Side-chain swaps in a minibinder against CopR

The starting design is a 71-residue minibinder that lays two helices against the transcriptional activator protein CopR from Burkholderiales. Every structure and every effect on binding here is computed, a call based on how a predictive model judges the interface, and none is measured.

Target sequence: MHILLAEDDPALAESTARALRSQGWVVDHTPRGEPVPTSVKTDPYDLLILDIGLIGIDGFETLRRVREQGSTLPVLMLTARDAIEDRVHGLEMGADDYLVKRSRWPS

Starting binder: SELEREIRRLRTMIRAVTRLIAEYEAEKEEAEEEGEDEEEIEEIEIVLMILMAILRFLMRRLRRAMERARQ

Folding the sequences together gives this model.
Amino acid sequence: MHILLAEDDPALAESTARALRSQGWVVDHTPRGEPVPTSVKTDPYDLLILDIGLIGIDGFETLRRVREQGSTLPVLMLTARDAIEDRVHGLEMGADDYLVKRSRWPS
Amino acid sequence: SELEREIRRLRTMIRAVTRLIAEYEAEKEEAEEEGEDEEEIEEIEIVLMILMAILRFLMRRLRRAMERARQ
Repeated sequence: MHILLAEDDPALAESTARALRSQGWVVDHTPRGEPVPTSVKTDPYDLLILDIGLIGIDGFETLRRVREQGSTLPVLMLTARDAIEDRVHGLEMGADDYLVKRSRWPS
Repeated sequence: SELEREIRRLRTMIRAVTRLIAEYEAEKEEAEEEGEDEEEIEEIEIVLMILMAILRFLMRRLRRAMERARQ
């Protein structure tokens, strides 16, 4: 499996990539949203894991650009906050799933 | 056939992710028992959530591929 991981938290990116690579999967990582549409267009990815809080353009704008070029690549969105309107927005923009990175403990 | 190869590949990936989930669930439980700090436990939880989402994605693709094979 070939995964593109767009995540700007270096500890989480390393942990996630290590877990997935342990299964012989190829994981490419970028901390920025800008290169993602080009990477999706030029390489045969199976899944995009996309953080909303990216450096530069955010994950919503990144997803929009990926879909605008006609890609149907499956997308899993990640966020640091649990806001139902952000979940609905991501799914409406064509995300396949949406995850909150924070613990389920109340704040 | 291409479809049969896809089904076999999906089943292989599902087994792999299922093993990873079990490994990370065990790691989380051990970290909680040892009193590891909250940040380390939270990282394990986030990785687990990502793995579970990948499993759901693969299961959906497998279901679709099997439905196509029945035509």

Target residues are labelled as such, and all others are the binder's. On the first helix, Met13 and Val17 meet target Trp25, while Ala16, Leu20 and Tyr24 cover target Ala19 and Gln23. The second helix sets Ile46, Ile50, Ala53 and Ile54 on a largely nonpolar surface that includes target Leu12, Leu47, Leu76 and Leu78. Further along, Phe57 lies against target Met1 and Pro74, and Arg56 forms a salt bridge with target Asp97. This design is the current lead at the outset.

If Phe57→Ile + Leu58→Lys is made, the binder is predicted to bind far worse. Ile57 keeps target Pro74 but trades target Met1 for Asp96, and Lys58 only grazes the target Met1 that leucine covered. Thinner nonpolar cover there may be the cost, though neither swap can be blamed alone.

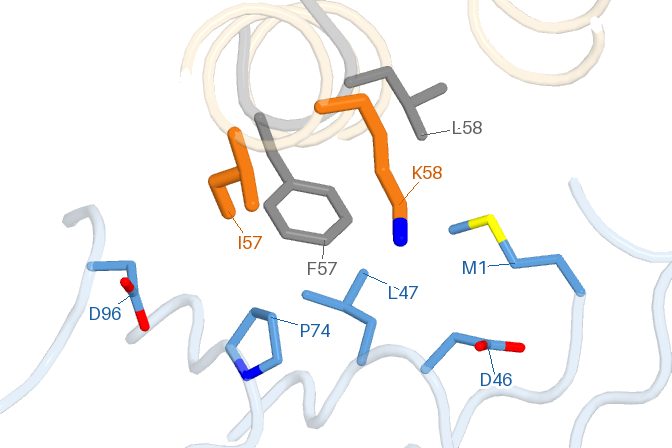
Phe57→Ile + Leu58→Lys near target Met1, Pro74 and Asp96, with old side chains gray, new ones orange and target residues blue. The close-ups each come from a single predicted structure, whose polar contacts are dashed; only those that persist from model to model count as bonds in the text.

Should the binder carry Ile54→Tyr, its predicted affinity falls sharply. Isoleucine nestles among target Leu20, Trp25 and Leu47, whereas tyrosine lies against target Met1 and Pro74 in a shifted pose, and Met13 and Ala16 lose their contacts. The ring seems too large for the original site.

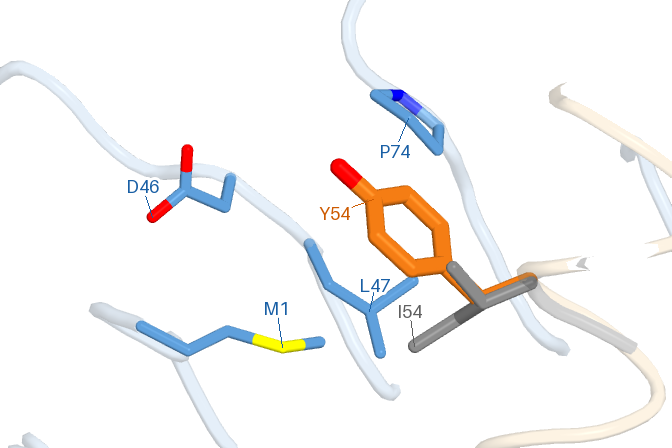
Ile54→Tyr, with the old binder laid onto the new pose, near target Met1, Leu47 and Pro74.

Variant Ile50→Met + Leu51→Gln. Predicted outcome: a large loss of affinity. In the current lead, Ile50 rests on target Thr16, Leu78 and Leu99, and Leu51 brushes target Leu20. The variant cannot be placed reliably, so disruption of this central nonpolar patch is only a plausible explanation.

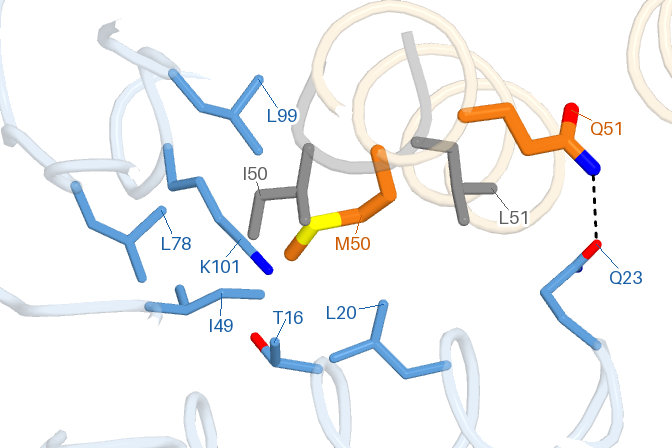
Ile50→Met + Leu51→Gln, with target Thr16, Leu20, Leu78 and Leu99.

For the binder carrying Met13→Trp, modelled association is favored over the current lead. Tryptophan meets the same target Met1 and Trp25 as methionine did, while Val17 loses its hold on target Trp25. The broad, rigid ring probably covers this patch more fully. The swap is carried forward.

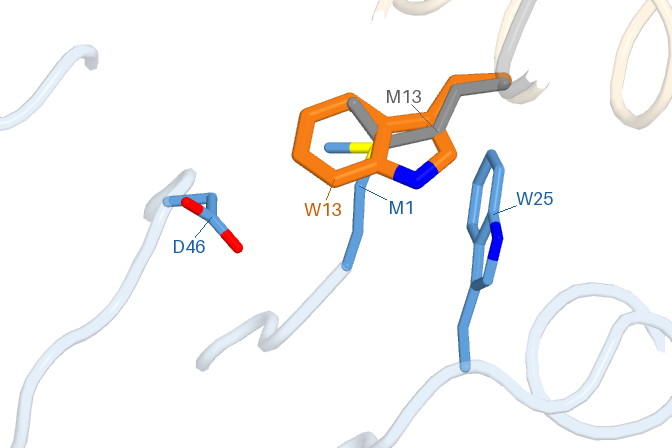
Met13→Trp beside target Met1, Trp25 and Asp46.

If Arg56→His + Phe57→Leu is made, the binder is expected to bind better. Position 56 gives up its salt bridge to target Asp97 and leans on target Tyr98. Position 57 moves from target Leu47 and Pro74 to target Pro74 and Asp96, and Arg61 now reaches that proline too. Arg60 also loses a salt bridge, so improved fit appears to outweigh charge pairing. Both swaps join Trp13 in the current lead.

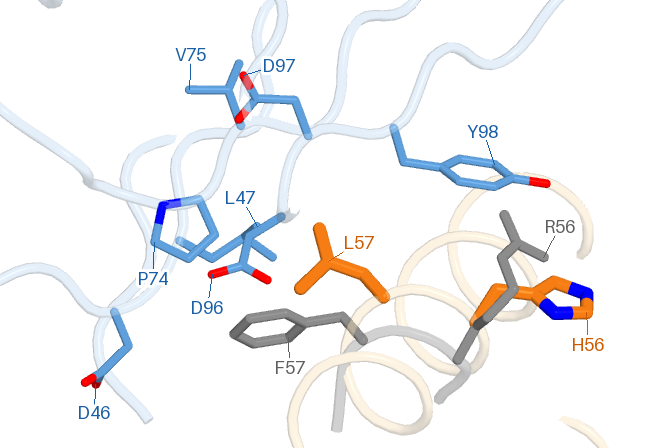
Arg56→His + Phe57→Leu among target Leu47, Pro74, Asp96, Asp97 and Tyr98.

Should the binder carry Trp13→Val + Arg64→Tyr, its computed affinity drops steeply. Tryptophan spans target Met1, Trp25 and Asp46, but valine reaches only target Trp25. Tyr64 makes no lasting contact, where arginine had a hydrogen bond to the backbone of target Ala95 and a salt bridge to target Asp96. Either loss could matter.

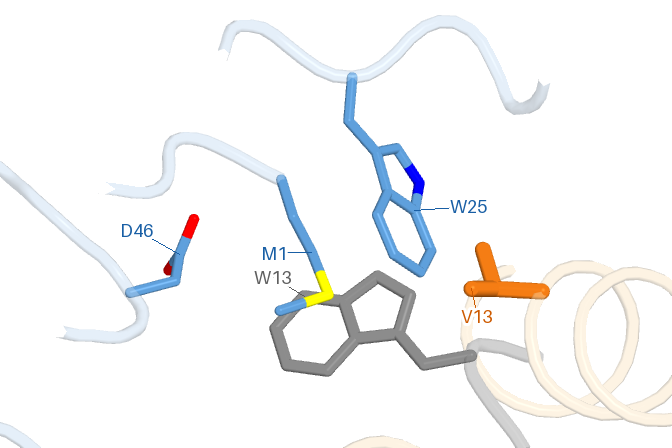
Trp13→Val beside target Met1, Trp25 and Asp46.

Variant Leu20→Ala. Predicted outcome: a loss of affinity. Alanine still touches target Gln23 but no longer reaches target Ala19, which suggests that this position needs some length to cover the target helix.

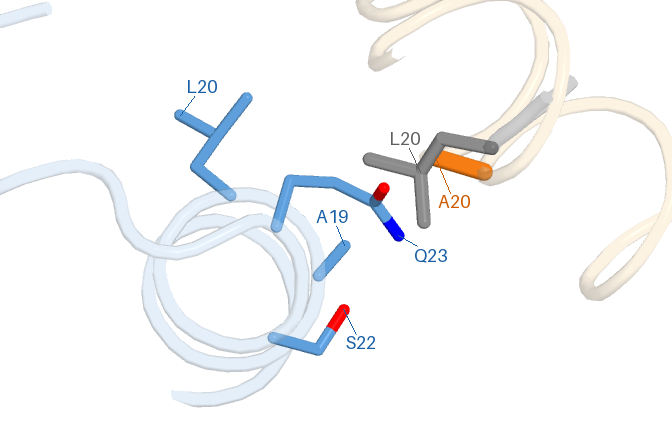
Leu20→Ala facing target Ala19 and Gln23.

For the binder carrying Glu6→Arg + Leu20→Ala, modelled association is strongly disfavored relative to the current lead. Ala20 again loses target Ala19, and position 6 has no stable contact with either side chain. New contacts appear elsewhere, including a hydrogen bond from Glu23 to target Gln23, so the contacts do not explain why the pair fares worse than Ala20 alone.

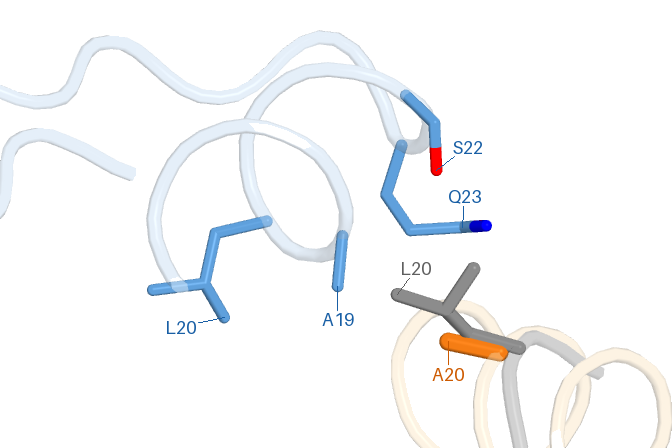
Leu20→Ala with target Ala19, Ser22 and Gln23.

If Leu57→Tyr is made, the binder is predicted to bind worse. Tyrosine keeps target Pro74 and Asp96 and adds target Leu47, but Ile54 loses that leucine and Arg61 loses the proline. The ring seems to gain its contact at its neighbours' expense.

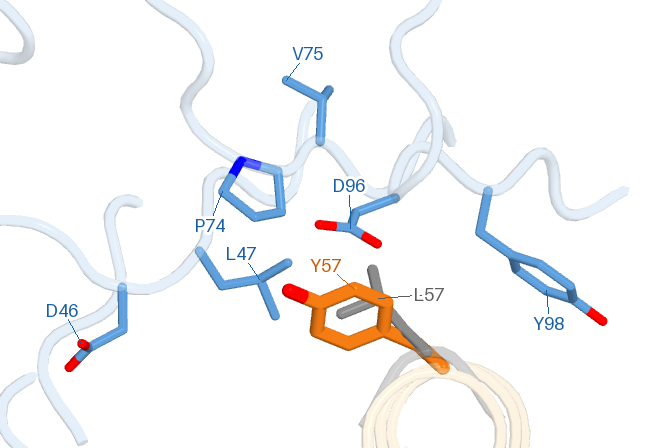
Leu57→Tyr among target Leu47, Pro74 and Asp96.

Should the binder carry Val17→Tyr + Leu57→Ile, its expected affinity falls a long way. Beforehand, Val17 skims target Trp25 and Leu57 sits on target Pro74 and Asp96. Afterwards no dependable pose emerges. Crowding near Trp13 or a poor fit of the β-branched isoleucine is conceivable, but there are no contacts to judge by.

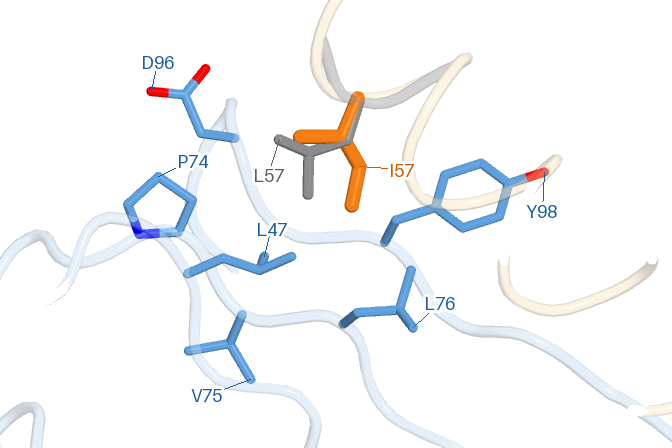
Leu57→Ile, with the variant laid onto the earlier design's pose, near target Pro74 and Asp96.

Variant Glu6→Arg + Met49→Val. Predicted outcome: essentially no change in affinity. Position 6 still has no lasting partner. Methionine lies along target Arg102, while valine only brushes target Val100, Arg102 and Trp105, and Glu43 loses its hydrogen bond to target Ser15. These contacts appear to contribute little. The swaps are not kept.

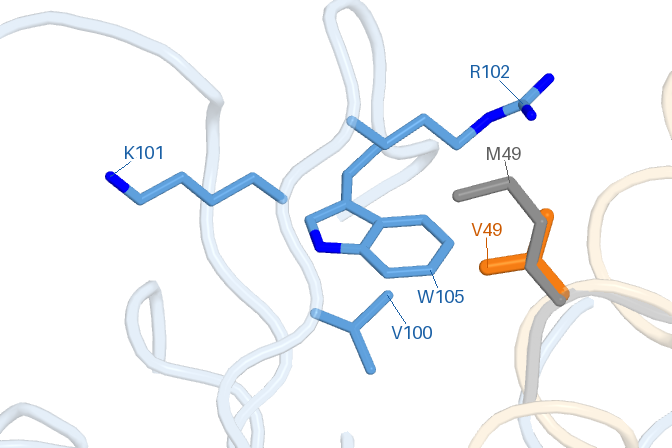
Met49→Val near target Val100, Arg102 and Trp105.

For the binder carrying Leu57→Lys, computed association is heavily disfavored relative to the current lead. Lysine retains target Pro74, reaches target Leu47 and forms salt bridges with target Asp96 and Asp97, while Arg61 comes off the proline. The new charge pairs probably fail to repay the cost of drawing a charged group out of water into a partly nonpolar site.

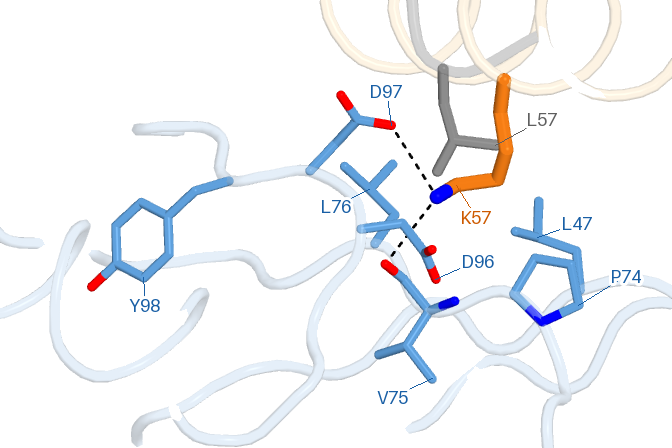
Leu57→Lys among target Leu47, Pro74, Asp96 and Asp97.

If Leu20→Met + Glu42→Arg is made, the binder is predicted to bind about equally well. Methionine leaves target Ala19, keeps target Gln23 and adds target Leu20 and Trp25, so another long nonpolar chain seems able to serve here. Arg42 loses the glutamate's faint contact with target Arg102 and Arg104. The current lead stands.

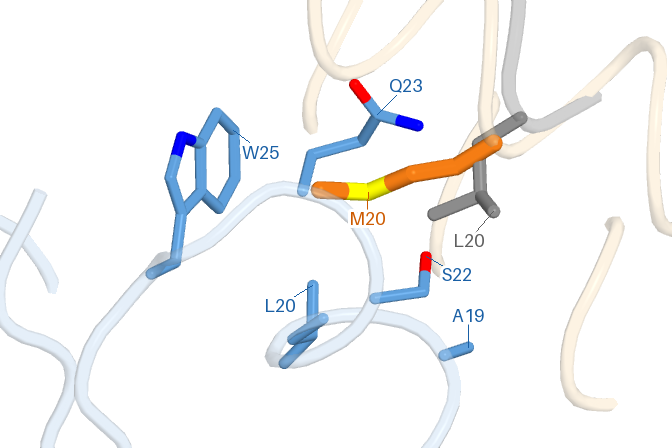
Leu20→Met facing target Ala19, Leu20, Gln23 and Trp25.

Should the binder carry Arg60→Gln, its predicted affinity holds roughly steady. Arginine donates hydrogen bonds to the backbone of target Ala95 and Asp97, and glutamine makes no persistent contact. Water may satisfy those groups about as well. Arg60 stays.

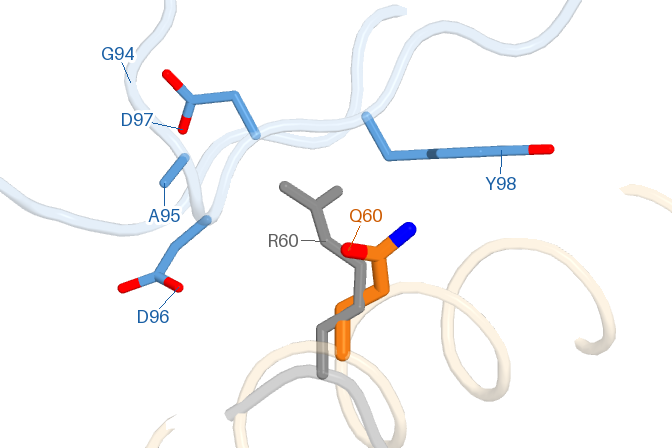
Arg60→Gln near target Ala95, Asp96 and Asp97.

Variant Ala53→Val. Predicted outcome: a loss of affinity. Alanine fits against target Leu76 and Tyr98. Valine keeps the leucine but exchanges the tyrosine for target Asp97 and Leu99. Space is probably tight here, and valine is also less suited to a helix.

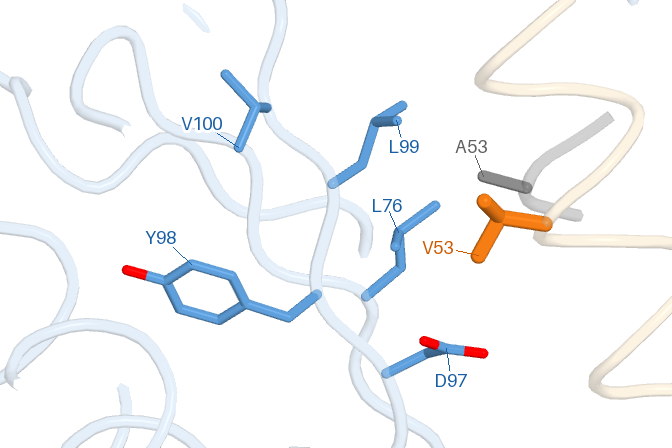
Ala53→Val against target Leu76, Asp97, Tyr98 and Leu99.

For the binder carrying Glu42→Ala, modelled association is on par with the current lead. The glutamate's glancing contact with target Arg102 and Arg104 disappears, and Arg60 gains a salt bridge to target Asp97. Opposite charges that meet so loosely seem to add little. The swap is not adopted.

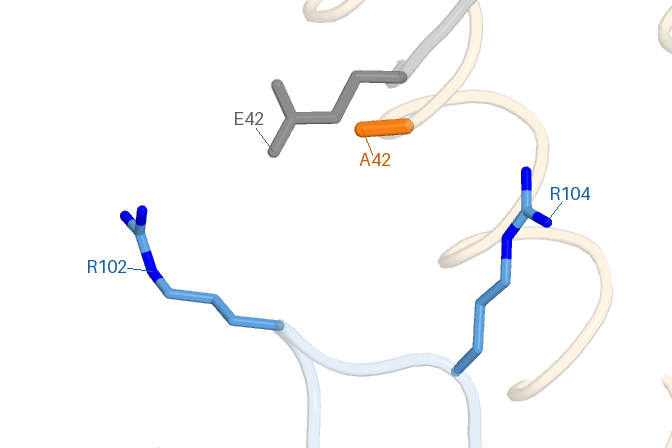
Glu42→Ala near target Arg102 and Arg104.

If Leu57→Phe is made, the binder is expected to bind worse. The restored phenylalanine keeps target Pro74 and trades target Asp96 for Leu47. Ile54 regains target Leu20, but Arg61 loses the proline, as it did with tyrosine and lysine. Since His56 remains, this reversal shows that leucine itself helps in the predictions, while histidine's own share is unknown.

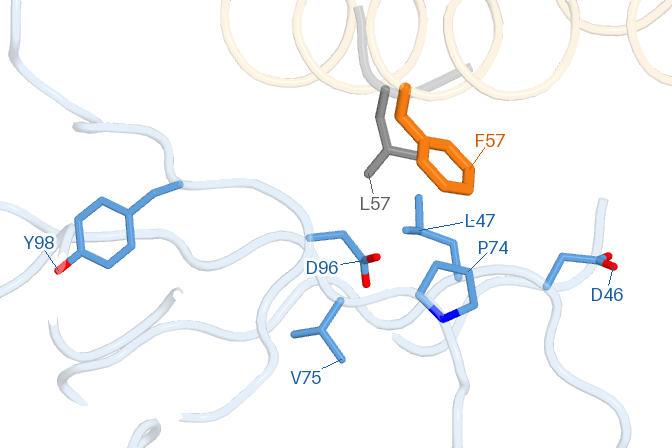
Leu57→Phe among target Leu47, Pro74 and Asp96.

Should the binder carry Val47→Ile, its computed affinity stays about the same. Isoleucine keeps valine's contact with target Ser15 and extends to target Thr16. An extra methyl group against these small polar residues apparently buys little, and Val47 stays.

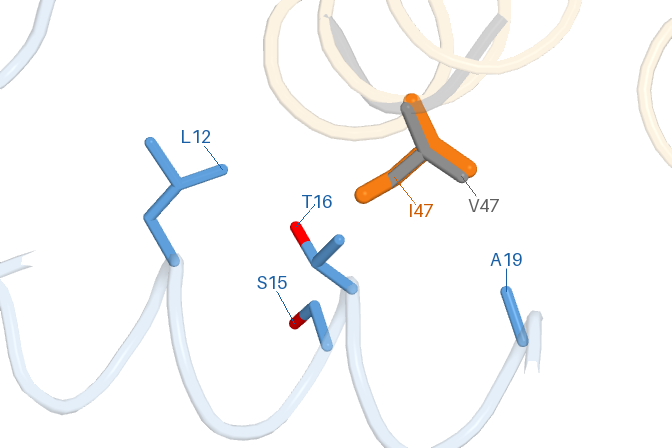
Val47→Ile beside target Ser15 and Thr16.

The best design overall carries Met13→Trp + Arg56→His + Phe57→Leu. It is predicted to bind better than the starting design, and its interface is modelled with confidence.

Final binder: SELEREIRRLRTWIRAVTRLIAEYEAEKEEAEEEGEDEEEIEEIEIVLMILMAILHLLMRRLRRAMERARQ

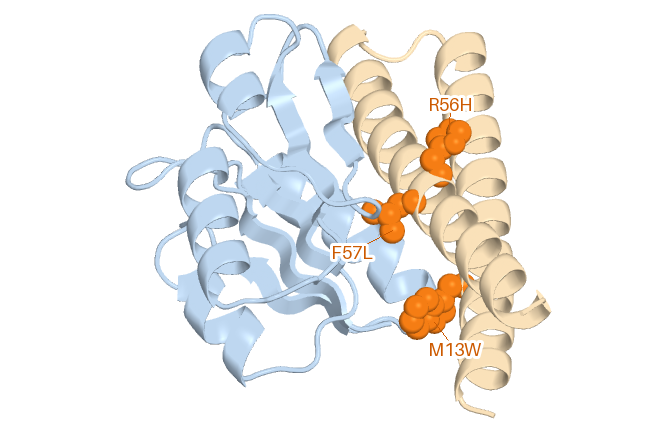
The whole final complex, with the target pale blue, the binder pale orange and the changed side chains Trp13, His56 and Leu57 as orange spheres.

Against this target, the predictions favor nonpolar side chains matched in size to their sites. On the first helix, that means a broad ring at 13, over target Met1 and Trp25, and a long chain such as leucine or methionine at 20. On the second, they favor a small alanine at 53, isoleucine over tyrosine at 54, and leucine at 57 against target Pro74, accompanied by His56 and Arg61. Ile50 and Arg64 look worth keeping, although each is changed only alongside another residue. Positions 42, 47, 49 and 60 tolerate the swaps tried.

The predictions argue against trimming position 20 to alanine, adding bulk at 53 or 54, and placing an aromatic ring or a lysine at 57. Extra salt bridges to target Asp96 and Asp97 appear to be no substitute for a good nonpolar fit.